The target was ATP phosphoribosyltransferase from Agaricomycetes, possibly just one domain of it. The site comprised two helical stretches and their neighbouring loops, a surface mixing polar side chains, hydrophobic patches and exposed backbone. All structures and changes in binding described here were computed, and none was measured.

Target sequence: MSLSRFKLVFFSPHNSTRSILDHLFKKFPQELGKIGQYEQCAFITRGTGQFKPVLGANPTIGSVGELEHVEEDRVELVIDDKGNNEEVKNAIQELKNVHPYEEVAYDVYRLENF

Starting minibinder, 74 residues: MFTFDENASDEELLANAERTAPELERLMREAKAAGDPAYEELFEAYVFLRKILRVPDDAKRRYKLEIFGARFGQ

The starting design, which could not be placed reliably on the target, was the first baseline. Each trial was built on and compared with the baseline, meaning the best design so far.

Trial 1, p.Val47Met with p.Lys64Met, produced a large predicted gain and became the baseline. The binder now had a defined pose, with Met47 on helix 2 against target Thr60 and Tyr101, and Met64 on helix 3 against target Asn97. Flexible, nonpolar side chains plausibly helped seat both helices, though neither substitution was tested alone.

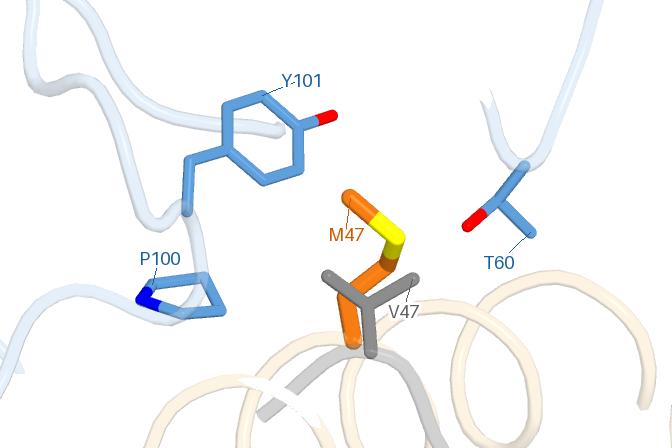
The p.Val47Met substitution beside target Thr60, Pro100 and Tyr101, with the old side chain gray, the new one orange and target residues blue. Here and below, any dashes link polar atoms that lie close in one sampled model; the text follows the consensus of the predictions, so the two can differ.

In trial 2, p.Arg50Lys and p.Arg71Gln were predicted to weaken binding. Arg50 had hydrogen-bonded to target Thr60 and the Asn58 backbone, whereas lysine, with fewer donors, found no lasting partner. Gln71 added hydrogen bonds to target Ser16 and Ser19, apparently too little compensation.

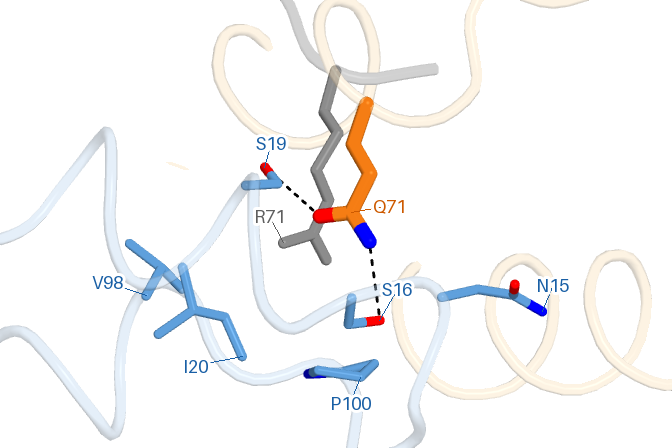
The p.Arg71Gln substitution near target Ser16, Ser19 and Val98.

Trial 3 combined p.Arg54Asp and p.Tyr63Lys and was strongly disfavored by the calculation, leaving no reliable pose. Arg54 had formed a salt bridge with target Glu102, which aspartate would probably repel. Also removed was the Tyr63 ring, which had rested on target Glu94 and Asn97 and hydrogen-bonded to Lys27 and Glu94.

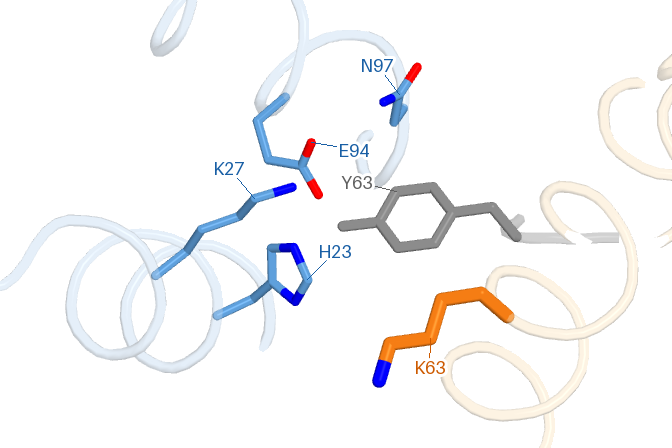
The p.Tyr63Lys substitution among target His23, Lys27, Glu94 and Asn97.

With p.Leu42Ile and p.Ile67Ala, trial 4 underperformed in silico. Position 42 had no persistent target contact in either form. Ile67 had lain against target His23 and Val98, but alanine only grazed Val98, suggesting that a methyl group was too small for this patch.

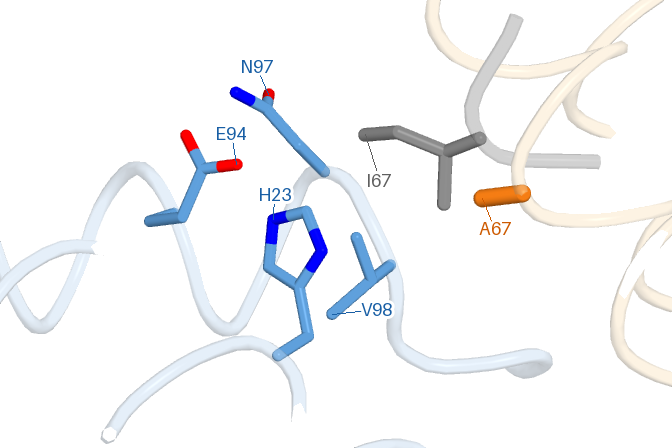
The p.Ile67Ala substitution opposite target His23 and Val98.

Trial 5 introduced p.Met64Leu and p.Arg71Tyr, and predicted affinity was lower. Leu64 still met target Asn97, and Tyr71 stayed against target Ser19, adding a bond to its backbone. Elsewhere, binder Lys51 exchanged its hold on target Tyr101 for a bond to the Asn97 backbone, so the cost may have been indirect.

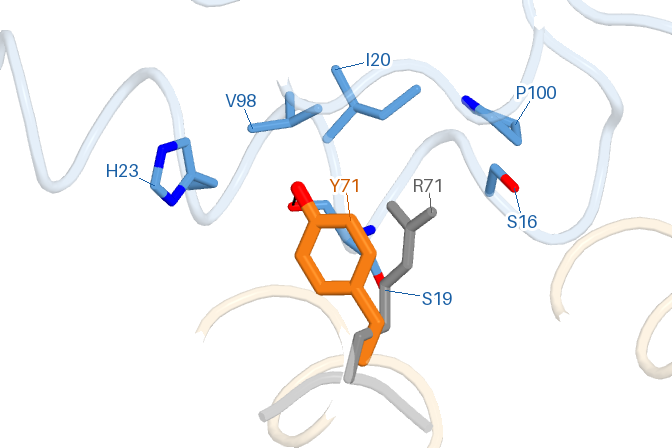
The p.Arg71Tyr substitution near target Ser16, Ser19 and His23.

In trial 6, p.Ala70Glu and p.Phe72Tyr outperformed the baseline in silico and were carried forward. Neither position had engaged the target steadily before. Glu70 now reached far enough to hydrogen-bond to target His23, while Tyr72 brushed Ser16 and Pro100. Binder Lys60 also gained a bond to target Asn97, and together these additions apparently outweighed lost contacts with target Thr60 and Lys27.

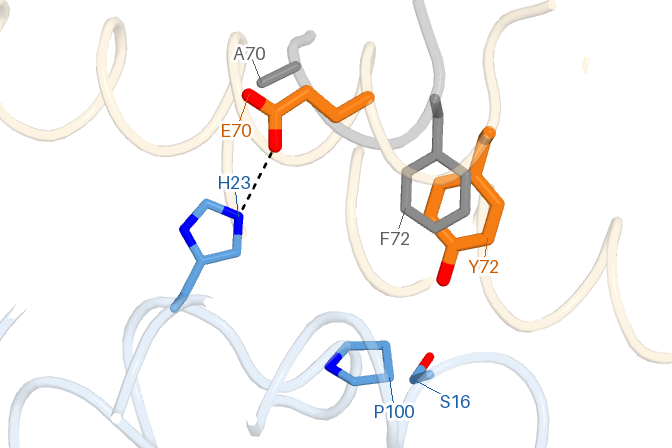
The p.Ala70Glu and p.Phe72Tyr substitutions with target Ser16, His23 and Pro100.

Trial 7, p.Lys60Leu with p.Arg61Gln, gave a large predicted loss, and the binder could no longer be placed with confidence. Leucine could not supply the Lys60 hydrogen bond to target Asn97, while Arg61 had had no stable target partner. These contacts alone did not explain so large an effect.

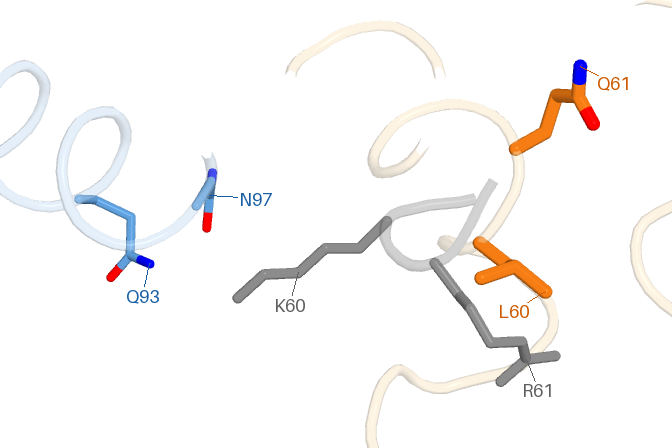
The p.Lys60Leu and p.Arg61Gln variant laid onto the earlier pose, near target Gln93 and Asn97.

Trial 8 paired the reversion p.Met47Val with p.Ile67Lys and was predicted to weaken binding greatly. Val47 kept target Tyr101 but touched Thr60 instead of Pro59. Lys67 still lay on target His23 and Val98, perhaps at the price of partly burying a charge, and binder Arg71 lost its Ser16 contact and Ser19 bond on the target.

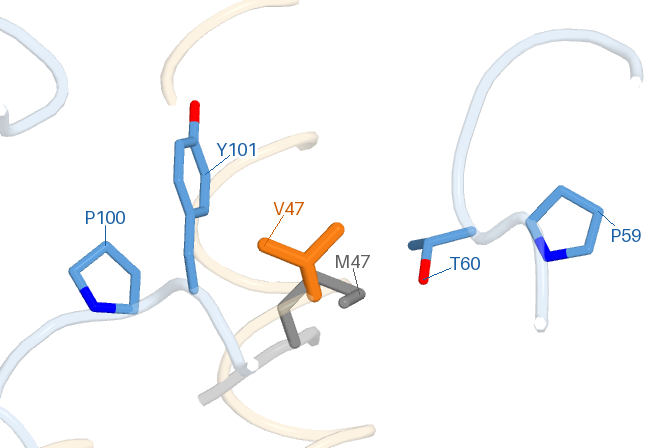
The p.Met47Val substitution beside target Pro59, Thr60 and Tyr101.

For p.Lys51Leu and p.Arg54Lys in trial 9, predicted affinity was much lower. Lys51 had hydrogen-bonded to the backbone of target Lys96, His99 and Tyr101, something a leucine side chain cannot do. The binder adopted a different pose, with Leu51 against target Pro13, Thr60, Ile61 and Pro100. Lys54 merely skimmed target Thr60, and the salt bridge to Glu102 was gone.

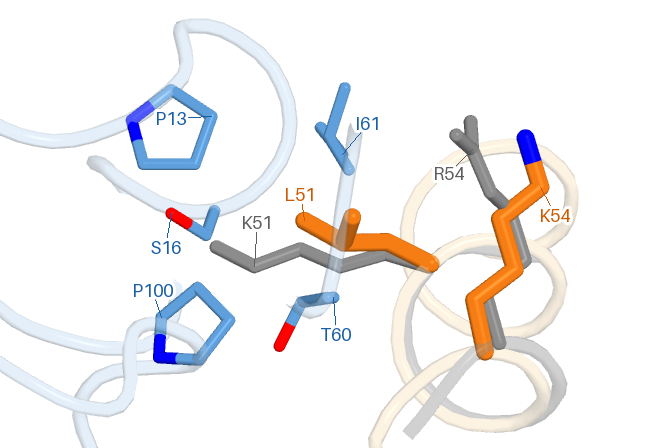
The p.Lys51Leu and p.Arg54Lys substitutions, with the old binder laid onto the new pose, near target Pro13, Thr60, Ile61 and Pro100.

Trial 10, p.Phe43Leu with p.Lys51Arg, underperformed by a wide margin in silico. Arg51 preserved the backbone hydrogen bonds and Leu43 still touched target Ile61, but neither side chain lay against target Tyr101 any longer. Binder Phe48 also lost its backbone bond to target Pro100. This loop seemed to demand the shape of its partners as well as their charge.

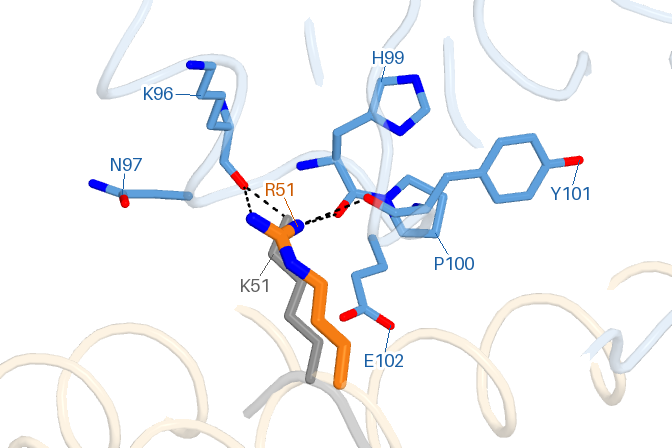
The p.Lys51Arg substitution beside target Lys96, His99, Tyr101 and Glu102.

In trial 11, p.Lys60Glu and p.Ile67Ala were heavily disfavored by the calculation. Glu60 hardly reached target Asn97, to which lysine had bonded, and Ala67 retained target His23 but not Val98. Binder Arg71 also traded several contacts for a bond to the target Asn15 backbone, suggesting a poorer seating of helix 3.

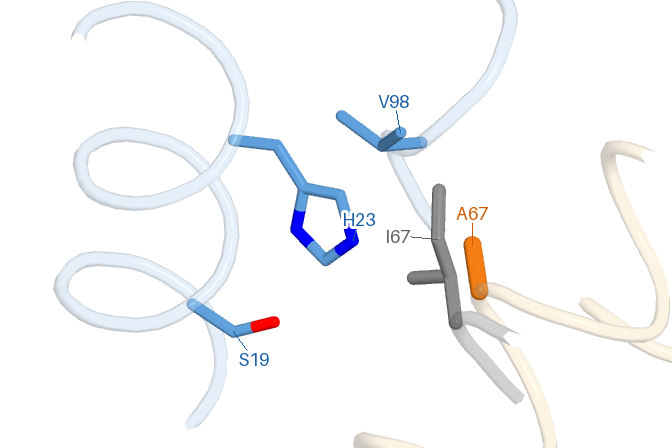
The p.Ile67Ala substitution with target Ser19, His23 and Val98.

Trial 12 brought p.Glu44Trp and p.Glu70Arg, for a predicted loss. Tryptophan spread across target Pro13, Val70, Pro100 and Tyr101 but gave up the hydrogen bond to Ser16, and Arg70 lacked glutamate's bond to target His23. Binder Phe43 and Lys51 lost their packing with target Tyr101, so the bulky indole may have crowded its neighbours.

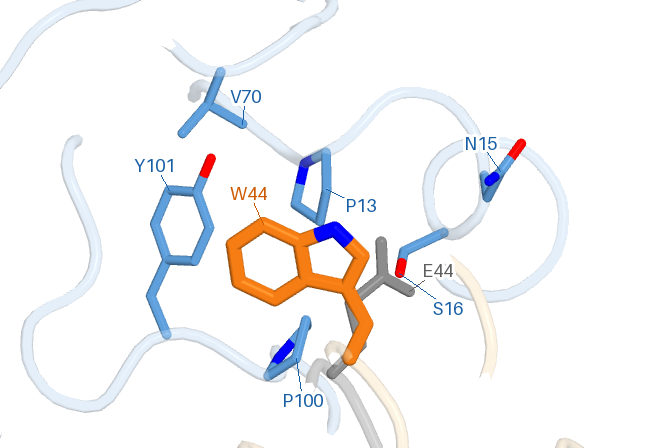
The p.Glu44Trp substitution among target Pro13, Ser16, Val70, Pro100 and Tyr101.

With p.Glu44Gln and p.Arg71Thr in trial 13, predicted affinity was far lower. Gln44 reproduced glutamate's contacts with target Pro13 and Ser16. The short Thr71 kept a bond to target Ser19 but lost arginine's packing on both serines and its bond to the Val98 backbone. That made position 71 the likelier cause, although removing the charge at 44 could also have mattered.

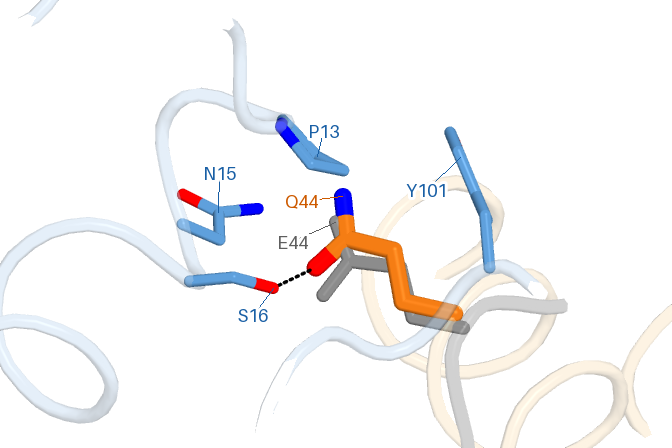
The p.Glu44Gln substitution near target Pro13, Asn15 and Ser16.

Trial 14, p.Glu44Phe with p.Ile67Asn, was predicted to weaken binding sharply. Phe44 covered target Pro13 and Pro100 but could not bond to Ser16, while the polar Asn67 kept target Val98 and lost His23. As with tryptophan at 44, the backbone bond between binder Phe48 and target Pro100 disappeared, hinting that a ring there disturbed the fit.

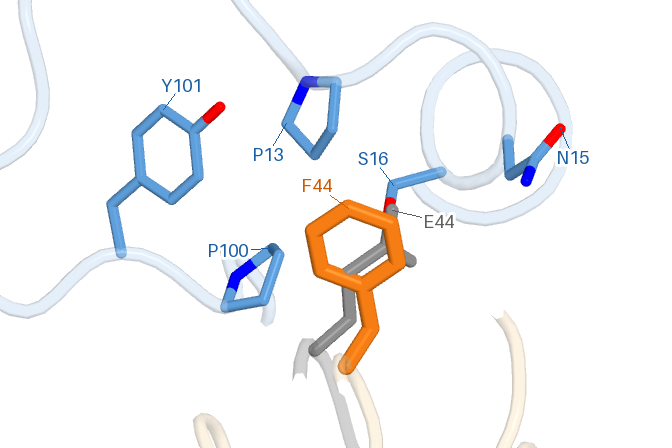
The p.Glu44Phe substitution beside target Pro13, Ser16 and Pro100.

In trial 15, p.Lys51Asp and p.Tyr63Asn led to a large predicted loss, with no dependable pose. Aspartate would face the backbone carbonyls that had presumably accepted lysine's hydrogen bonds, an unfavorable setting for a negative charge. Asparagine was probably too short to replace Tyr63 against target Glu94.

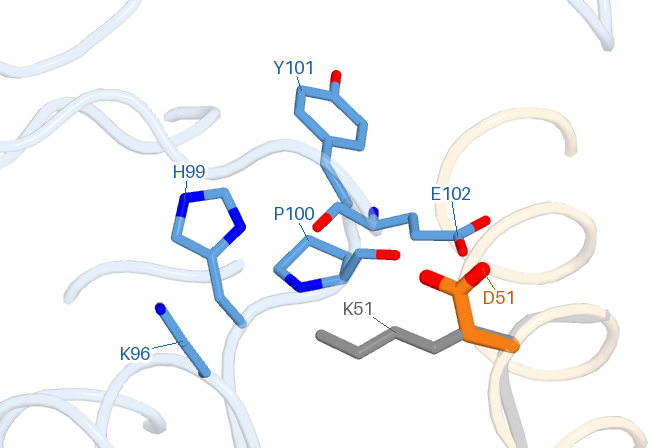
The variant carrying p.Lys51Asp laid onto the earlier pose, near target Lys96, His99, Tyr101 and Glu102.

Trial 16 combined p.Met28Tyr and p.Glu41Leu, was favored by the calculation and became the baseline. Tyr28 on helix 1 reached target Ile61, whereas methionine had made no lasting contact. Leu41 settled against target Asn15, which glutamate had only brushed, and binder Glu44 gained contact with target Pro100. The pair probably helped by extending the packed surface.

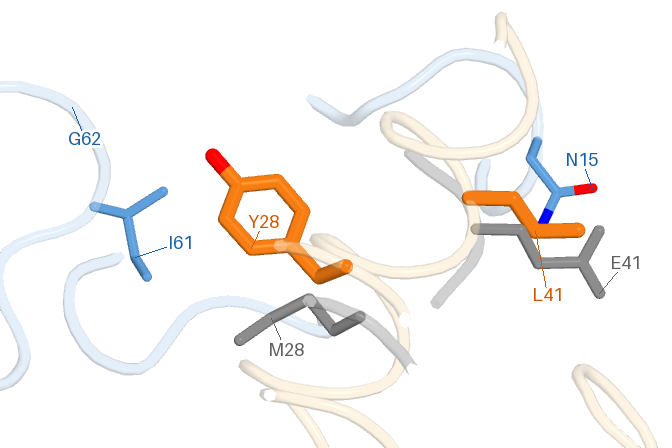
The p.Met28Tyr and p.Glu41Leu substitutions with target Asn15, Ile61 and Gly62.

Trial 17, p.Ala21Val with p.Lys60Leu, greatly underperformed in silico and yielded no trustworthy pose. Ala21 had not steadily touched the target, and Lys60 had bonded to target Asn97. Valine might have disturbed the binder's own helix 1, but the contacts did not settle the cause.

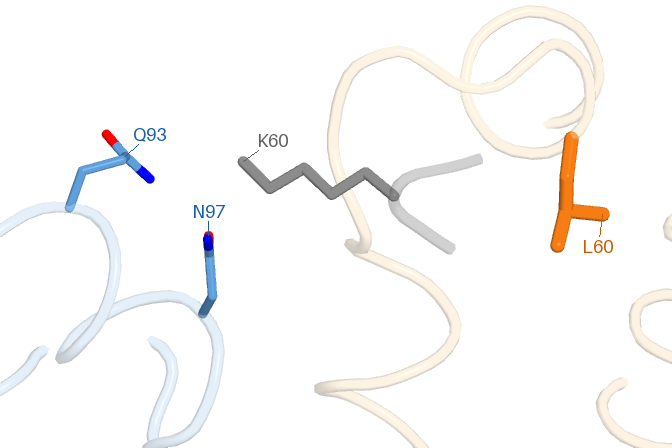
The variant carrying p.Lys60Leu laid onto the earlier pose, beside target Gln93 and Asn97.

In trial 18, p.Asp58Pro and p.Lys60Leu left predicted affinity essentially unchanged, and the baseline stayed. Binder position 58 made no steady target contact either way, while Leu60 leaned on target Asn97 in place of the hydrogen bond. That bond was therefore dispensable here. Either proline compensated, or the earlier losses with Leu60 owed much to the accompanying substitutions.

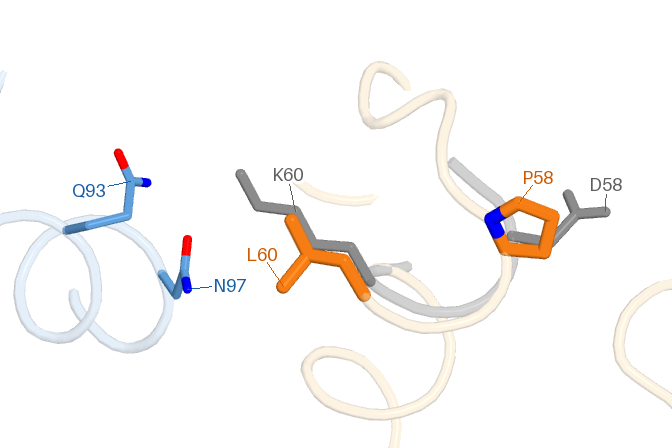
The p.Asp58Pro and p.Lys60Leu substitutions with target Gln93 and Asn97.

The best design overall came from trial 16 and showed a large predicted gain over the start, with a confidently modelled interface. It carried p.Met28Tyr, p.Glu41Leu, p.Val47Met, p.Lys64Met, p.Ala70Glu and p.Phe72Tyr.

Final sequence: MFTFDENASDEELLANAERTAPELERLYREAKAAGDPAYELLFEAYMFLRKILRVPDDAKRRYMLEIFGERYGQ

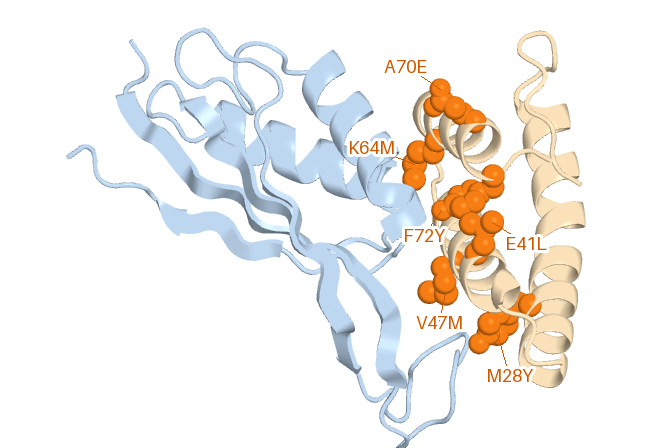
The whole final complex, with the target pale blue, the binder pale orange and side chains that differ from the start as orange spheres.

Because substitutions came in pairs, the preferences of single positions remained inferences. On helix 2, the predictions favored lysine at 51 to bond to the backbone of target Lys96, His99 and Tyr101, and arginine at 54 to pair with Glu102. Around these, the binder's nonpolar Phe43, Met47 and Phe48 covered the target's Pro100 and Tyr101 region, while Glu44 bonded to target Asn15 and Ser16. Binder Tyr28 and Leu41 extended the packing to target Ile61 and Asn15.

On helix 3, they favored tyrosine at 63 against target Glu94, methionine at 64 against Asn97 and a branched hydrophobic residue at 67 over His23 and Val98. Glutamate at 70, arginine at 71 and tyrosine at 72 supplied hydrogen bonds to target His23, Ser19 and Ser16, respectively. The disfavored designs included those that replaced Lys51, even with arginine, removed the arginines at 50, 54 or 71, put a small or polar residue at 67, took the ring from 43 or 63, or added one at 44.